# Fitting a minibinder to a Bilophila antirestriction protein

How do you cover a greasy patch that has acidic side chains at its edges? This site on an antirestriction protein from Bilophila poses that problem, with leucine, phenylalanine and methionine lying close to aspartate, glutamate and exposed backbone.

Target sequence: MENLEMEIITATKVADEDRLNFWFRYVGMAKMLAFERHVYCWMRRLCPHYDGGYWEFYDLSNGGFYIAPADEKKMWLTWPGNYFNDEMSADAAGIVVTLYALNDFAEQISPAFGEKHRQLYDYIESHPEAQAIYAAID

The starting binder has 85 residues and faces the site with helices 3 and 5.

Starting sequence: SSPYYRGVAAKNGGEPRAMLRHAYEKLVGTSDIRVKMEYFRAMVQIVVEAPEATRAVAEEIIKEFREKGDTEFASSLKQLLEELN

The predicted pose of the binder on its target:
Amino acid sequence: MENLEMEIITATKVADEDRLNFWFRYVGMAKMLAFERHVYCWMRRLCPHYDGGYWEFYDLSNGGFYIAPADEKKMWLTWPGNYFNDEMSADAAGIVVTLYALNDFAEQISPAFGEKHRQLYDYIESHPEAQAIYAAID
Amino acid sequence: SSPYYRGVAAKNGGEPRAMLRHAYEKLVGTSDIRVKMEYFRAMVQIVVEAPEATRAVAEEIIKEFREKGDTEFASSLKQLLEELN
């Protein structure tokens, strides 16, 4: 079994005044709007009833990141690509769609996004909804 | 597009230099960080859509941000211009 004390990756919510530094650190200013739009497109694809809202940004202690809706309601995700059809928290759904967007950007824009994909992927094991997240991205 | 971007475009006839200056003036004219962020996002869109036309105004604005102590906005706009080279 894993050593519980040594590989804990933590997520820290980014304060409103630090949201530009977040984009500068991870995506770059020129790609900020395109990346956000791509994440939102994935969310609409997986959750057709998604109706918008405010998103929170999260720094990961291993150098990764994700964004997720600031919503306490569970979200129902349906993905025909892997037959996932289940609900999860908005936070977990944010991780799922951020992973899909990072994978697309790594393949289509820059391989530098592959490192961010790996760092976020490594965080899943620390998340209380890990099994649902793994199933949604399989 | 955002209502902040559209508002600035409507007021300036879609001219990117004037739009950028106007969005900046709206940004510095509010103390609400979320509204500042929305106008900054509009500035990013304006520069990305017309990088050559807006570069000189953006460079002036970077200096103005620095003079006001808005170092994060200055650094972010500077970074944007470097990425678009």
């Amino acid at each position: 079994m894993e050593n519980l004390e040594m590989e804990i990756i933590t997520a820290t919510k980014v304060a409103d005044e630090d949201r530009l530094n977040f984009w500068f650190r991870y995506v770059g200013m020129a790609k900020m709007l395109a990346f956000e739009r791509h994440v939102y497109c994935w969310m609409r694809r997986l959750c057709p009833h998604y109706d918008g809202g405010y998103w929170e940004f999260y720094d990961l202690s291993n150098g990764g990141f994700y964004i997720a809706p600031a919503d306490e309601k569970k979200m129902w995700l349906t993905w025909p690509g892997n037959y996932f059809n289940d609900e999860m928290s908005a936070d977990a759904a944010g991780i799922v769609v951020t992973l899909y967007a990072l994978n697309d950007f790594a393949e289509q824009i820059s391989p530098a996004f592959g490192e961010k994909h790996r760092q976020l992927y490594d965080y899943i094991e620390s998340h209380p909804e890990a099994q649902a997240i793994y199933a949604a991205i399989d | 597009s955002s209502p902040y971007y559209r508002g600035v475009a409507a007021k300036n006839g879609g001219e990117p230099r004037a739009m950028l200056r106007h969005a900046y003036e709206k940004l510095v004219g509010t103390s609400d960080i979320r509204v500042k962020m929305e106008y900054f996002r509009a500035m990013v869109q304006i520069v990305v859509e017309a990088p050559e036309a807006t570069r000189a105004v953006a460079e002036e604005i970077i200096k103005e941000f620095r003079e006001k102590g808005d170092t994060e906005f200055a650094s972010s706009l500077k970074q944007l211009l470097e990425e678009l080279n």

All structures and binding changes here come from computational prediction, not from measurement. Each design is built on the running best and compared with it, and a replacement carries forward only if predicted binding improves.

## 1. Q79A

Problem: Gln79, on binder helix 5, rests against the target's Phe24 and Met29. Is predicted binding worse or better with Q79A?

Solution: Far better, and this becomes the running best. Ala79 keeps the Phe24 contact, while binder Ser76 now reaches target Leu20. A methyl group probably suits this nonpolar surface better than a long, polar side chain.

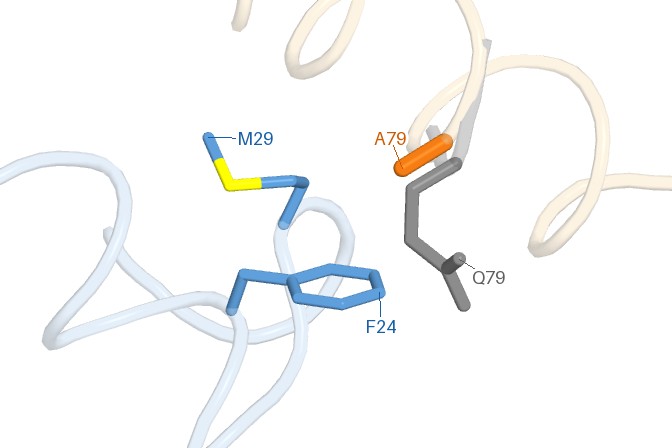
Q79A beside Phe24 and Met29, with the old side chain gray, the new one orange and target residues blue. Only one of the repeated predictions is pictured each time, with dashes for its possible hydrogen bonds; the text counts only contacts that most of the models share.

## 2. R34M

Problem: Arg34, on binder helix 3, forms a salt bridge with target Asp16 and leans on Tyr54. Does R34M send predicted binding up, down, or leave it flat?

Solution: Down, sharply. The binder can no longer be placed with confidence. Methionine offers length without charge, so losing the salt bridge is a plausible cause.

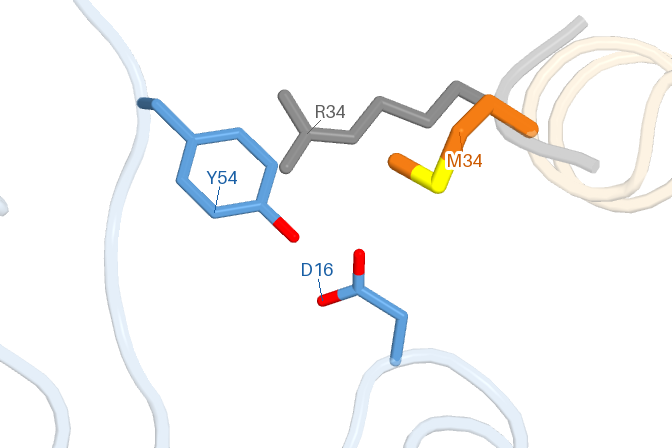
R34M with target Asp16 and Tyr54.

## 3. R41N

Problem: Binder Arg41, also on helix 3, lies against target Leu33 and pairs with Glu36. Compared with the running best, does R41N improve predicted binding?

Solution: No, it declines steeply, and no reliable binding arrangement emerges. Short, neutral asparagine presumably cannot replace arginine's reach toward the acid.

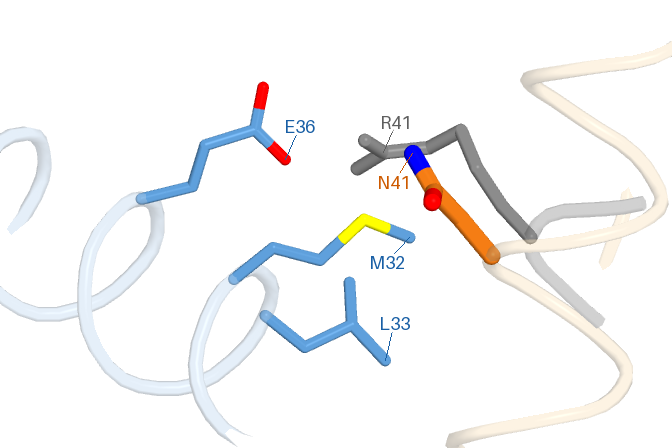
R41N with target Met32, Leu33 and Glu36.

## 4. L84G

Problem: Leu84, on helix 5 near the binder's end, contacts target Ala30. Briefly, what does L84G do to modelled binding?

Solution: Impairs it. Gly84 holds no stable contact, and the binder shifts. Helix 3 gains contacts with target Arg19 and Phe24, while binder Glu72 and Ser76 let go of Leu20. The leucine may help hold this end in place.

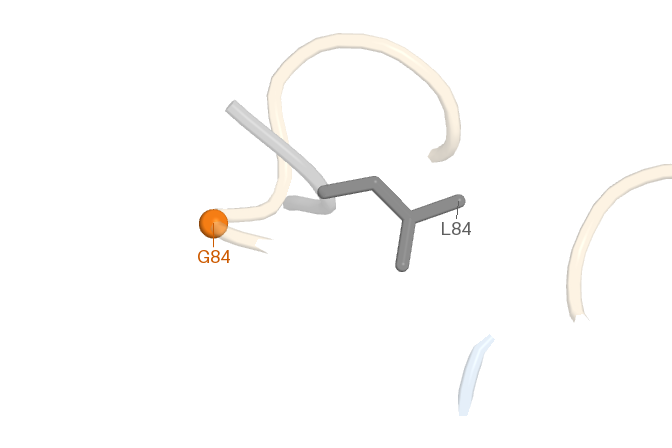
L84G, with the old binder overlaid on the new pose.

## 5. E83M

Problem: On helix 5, binder Glu83 nestles against target Gly28, Met29 and Ala30, hydrogen bonding to the backbone of the latter two. Is the prediction for E83M better, worse or a tie?

Solution: Much worse, with no dependable placement of the binder. A carboxylate readily accepts hydrogen bonds from backbone NH groups, a job methionine is unlikely to take over.

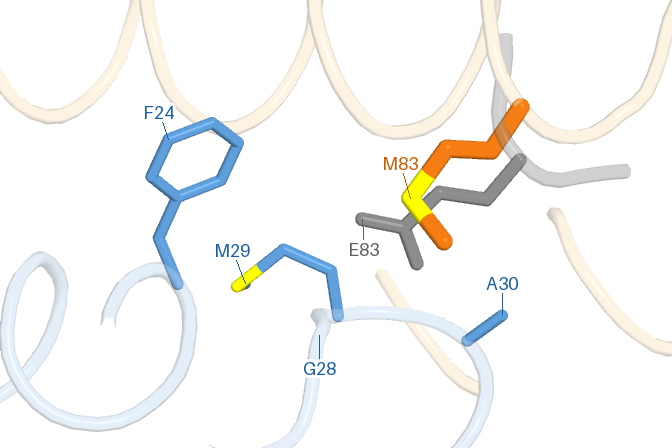
E83M with target Phe24, Gly28, Met29 and Ala30.

## 6. F40Y

Problem: Binder Phe40, on helix 3, presses against target Leu20. Is F40Y expected to favor binding or disfavor it?

Solution: It strongly disfavors it. Tyr40 still meets Leu20, but binder Glu72 loses its hydrogen bond to the backbone of target Asn21. The added hydroxyl may be costly to bury in greasy surroundings.

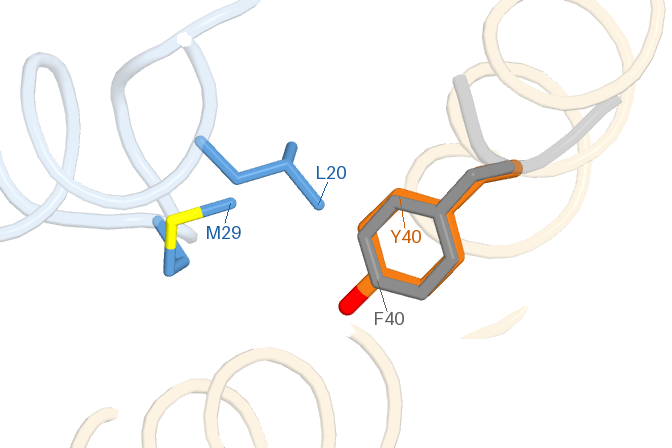
F40Y with target Leu20 and Met29.

## 7. E72N

Problem: Binder Glu72, on helix 5, touches target Leu20, hydrogen bonds to Asn21 and sits near the like charge of Asp18. Is modelled binding worse or better with E72N?

Solution: Better, so E72N joins Q79A in the running best. Asn72 only grazes target Glu17 and Leu20. Relief from charge repulsion seems to outweigh the lost hydrogen bonds.

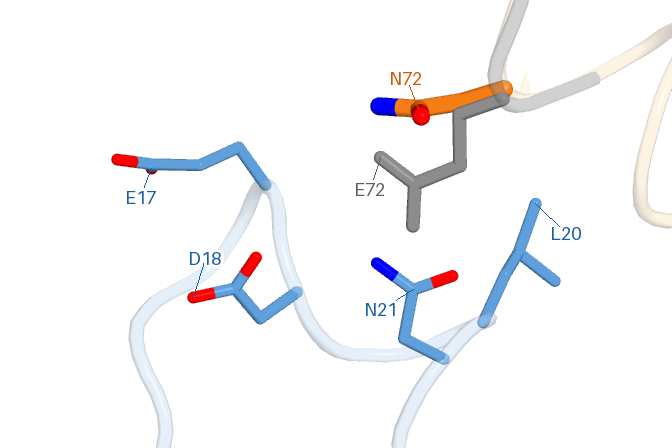
E72N with target Glu17, Asp18, Leu20 and Asn21.

## 8. M37Q

Problem: Binder Met37, on helix 3, rests on target Leu20. Up, down or flat: where does predicted binding go with M37Q?

Solution: Flat, so methionine stays. Gln37 hydrogen bonds to the backbone of target Asp16, and binder Arg34 regains its salt bridge to that residue. These polar gains may offset the lost packing.

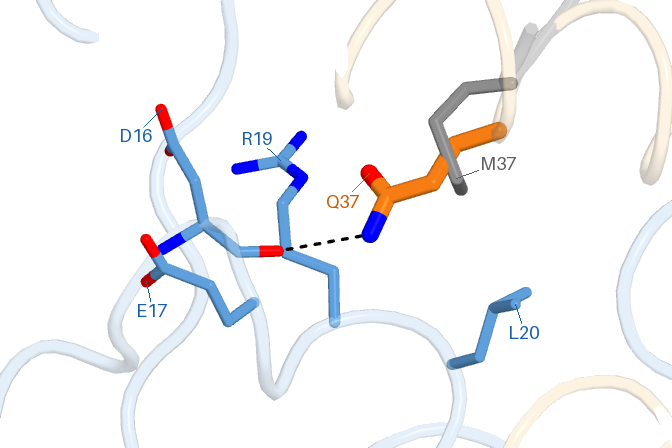
M37Q with target Asp16, Glu17, Arg19 and Leu20.

## 9. L84S

Problem: L84S puts a small polar side chain where binder Leu84 meets target Ala30. Does predicted binding improve on the running best?

Solution: No, it declines. Like glycine, serine makes no lasting contact with the target, which suggests that this position needs enough nonpolar bulk to reach Ala30.

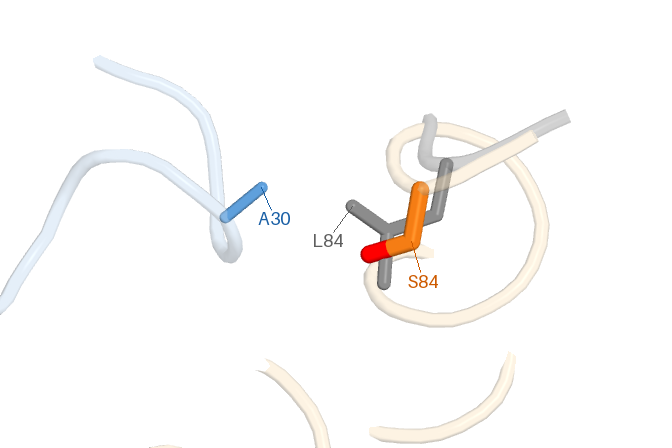
L84S with target Ala30.

## 10. F40L

Problem: F40L exchanges the binder's aromatic ring against target Leu20 for a smaller, branched side chain. In brief, what is the predicted effect on binding?

Solution: It impairs it badly. Leu40 touches target Leu20 and Phe24, but the binder moves, separating its Val44 from Met32, Ala79 from Phe24 and Glu83 from Gly28. Since tyrosine also fares poorly, both the shape and the nonpolar character of phenylalanine appear to matter.

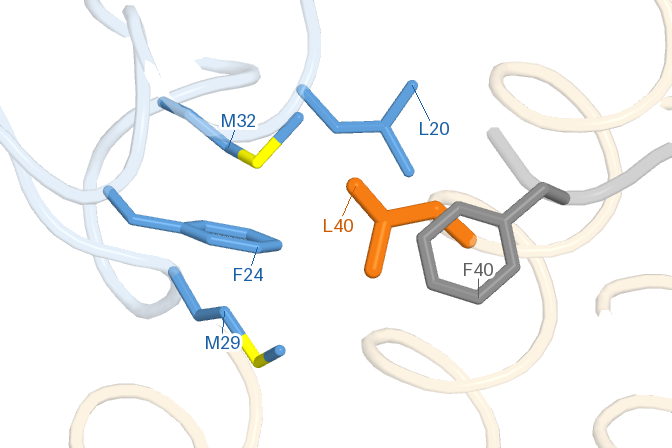
F40L with target Leu20, Phe24, Met29 and Met32.

## 11. Q45W

Problem: Binder Gln45, on helix 3, just brushes target Leu33. Which tag fits the prediction for Q45W: better, worse or tie?

Solution: Worse, by a wide margin. Trp45 makes fuller contact with Leu33, so the contacts alone do not explain the drop.

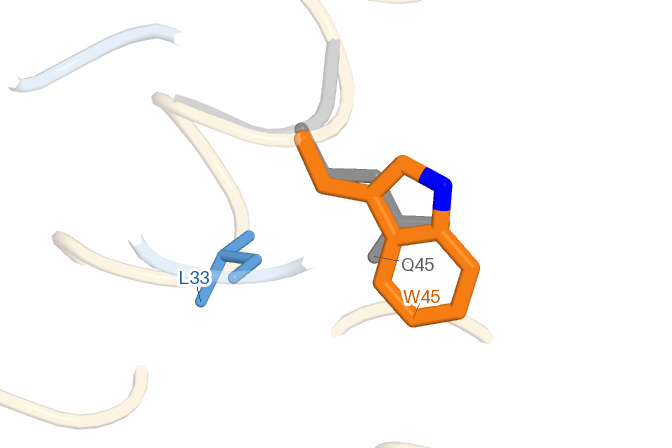
Q45W with target Leu33.

## 12. R41Q

Problem: R41Q places a neutral amide where binder Arg41 touches target Leu33 and pairs with Glu36. Does it favor or disfavor modelled binding?

Solution: It disfavors it heavily. Gln41 lies against target Met32 and Leu33, but the salt bridge is gone. Both amides tried here lose ground, pointing to a need for arginine's charge and reach.

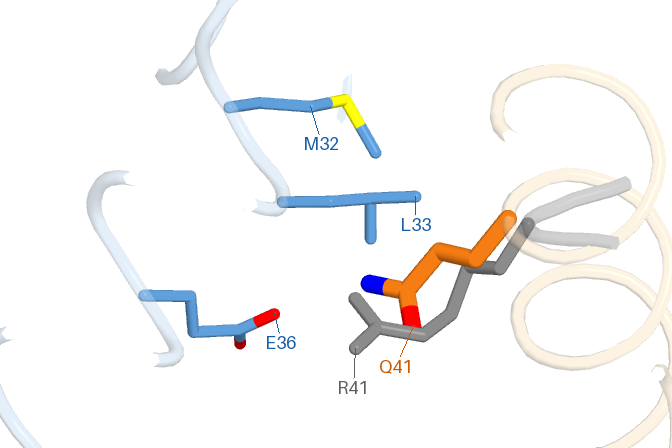
R41Q with target Met32, Leu33 and Glu36.

## 13. V48F

Problem: Binder Val48, on helix 3, is only just within reach of target Ala30. Is binding expected to be worse or better with V48F?

Solution: Far worse. Phe48 still only skims Ala30, although binder Gln45 and Glu83 gain packing elsewhere. The rigid ring may be awkward to accommodate, but the contacts offer no clear cause.

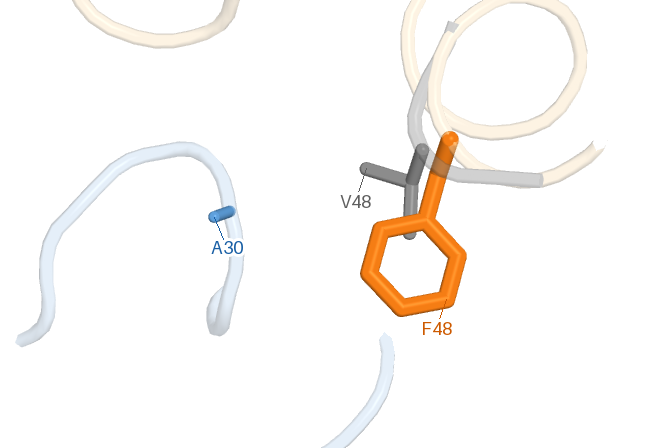
V48F with target Ala30.

## 14. L80V

Problem: Binder Leu80, on helix 5, covers target Met29 and Ala30. With L80V, is computed binding up, down or flat?

Solution: Down. Val80 keeps both partners, and neighboring binder residues even add contacts, so lost contacts are no explanation. Valine's shorter reach or weaker preference for helices could be responsible.

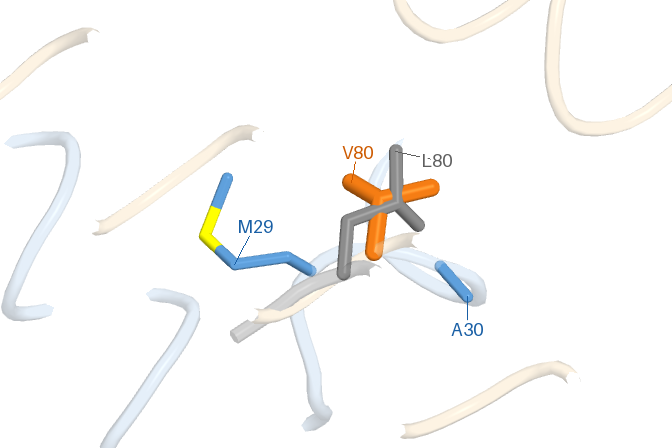
L80V with target Met29 and Ala30.

## 15. S76L

Problem: Binder Ser76, on helix 5, sits against target Leu20 and Met29. Next to the running best, does S76L improve predicted binding?

Solution: Yes, it improves, and the replacement is carried forward. Leu76 contacts target Leu20, Phe24 and Met29, while binder Asn72 gains a hydrogen bond to Asn21. Leucine likely fills a hydrophobic space that serine leaves partly empty.

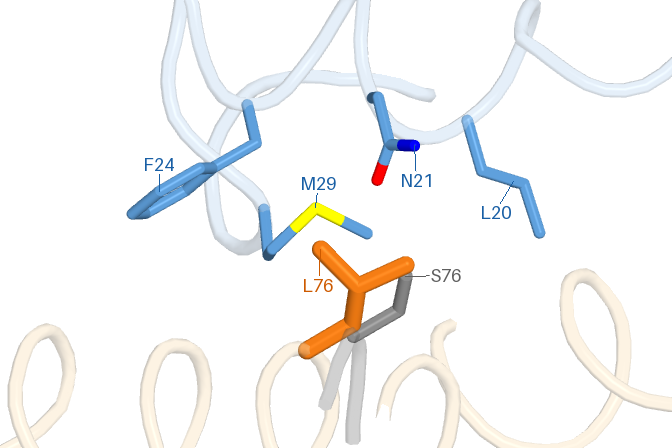
S76L with target Leu20, Asn21, Phe24 and Met29.

## 16. V48L

Problem: V48L lengthens the binder side chain that lightly touches target Ala30. Briefly, how does modelled binding respond?

Solution: No real effect, so valine stays. Leu48 settles against Ala30 as binder Leu84 loses that same contact, and the two changes may cancel.

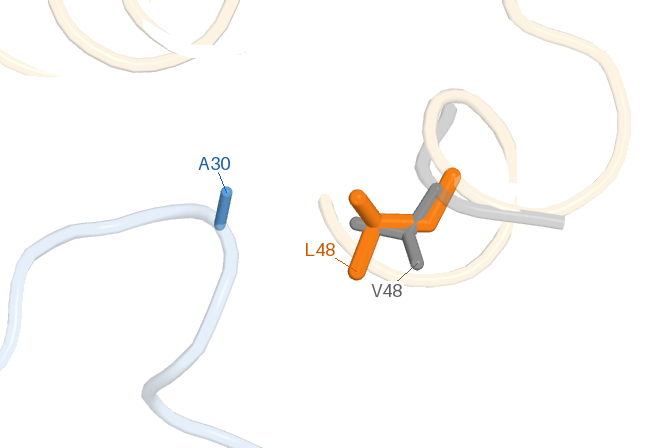
V48L with target Ala30.

## 17. E83W

Problem: Binder Glu83 lies beside target Gly28 and hydrogen bonds to the backbone of Met29 and Ala30. Should the prediction for E83W be tagged better, worse or tie?

Solution: Far worse, and the binder's position becomes uncertain. As with methionine, hydrophobic bulk appears to be no substitute for a good hydrogen bond acceptor.

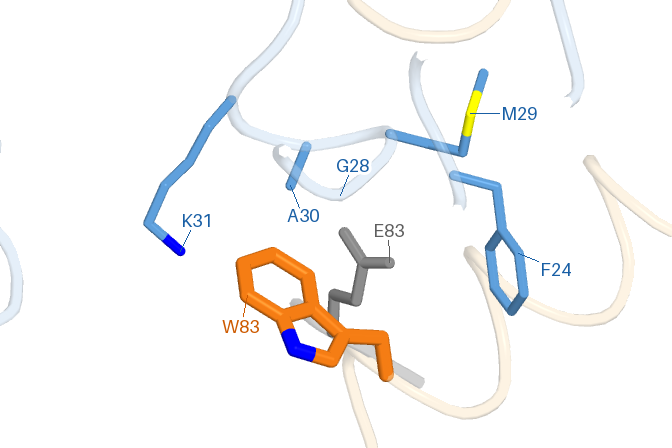
E83W with target Phe24, Gly28, Met29, Ala30 and Lys31.

## What this target wants

The best design overall combines Q79A, E72N and S76L. It has a confidently modelled interface and is predicted to bind far better than the start.

Final sequence: SSPYYRGVAAKNGGEPRAMLRHAYEKLVGTSDIRVKMEYFRAMVQIVVEAPEATRAVAEEIIKEFREKGDTNFASLLKALLEELN

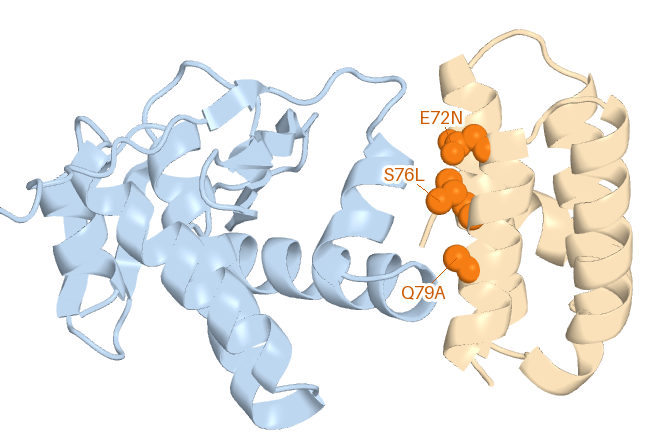
The final complex, with the target pale blue, the binder pale orange and side chains that differ from the start as orange spheres.

At the center, the predictions favor well-fitted nonpolar side chains. Binder Met37, Phe40 and Phe73 gather around target Leu20, Leu76 spans Leu20, Phe24 and Met29, and little Ala79 meets Phe24. The binder's Val44 covers target Met32 and Leu33, while its Leu80 and Leu84 rest on Ala30.

Around that center, they favor matched polar groups: binder Arg34 and Arg41 opposite target Asp16 and Glu36, binder Glu83 against the backbone of Met29 and Ala30, and neutral Asn72 in place of an acid near target Asp18.

The predictions tolerate glutamine at binder position 37 and leucine at 48, without gain. They argue against neutralizing either arginine, making position 83 hydrophobic, shrinking Leu80 or Leu84, adding aromatic rings at 45 or 48, and exchanging Phe40 even for tyrosine or leucine.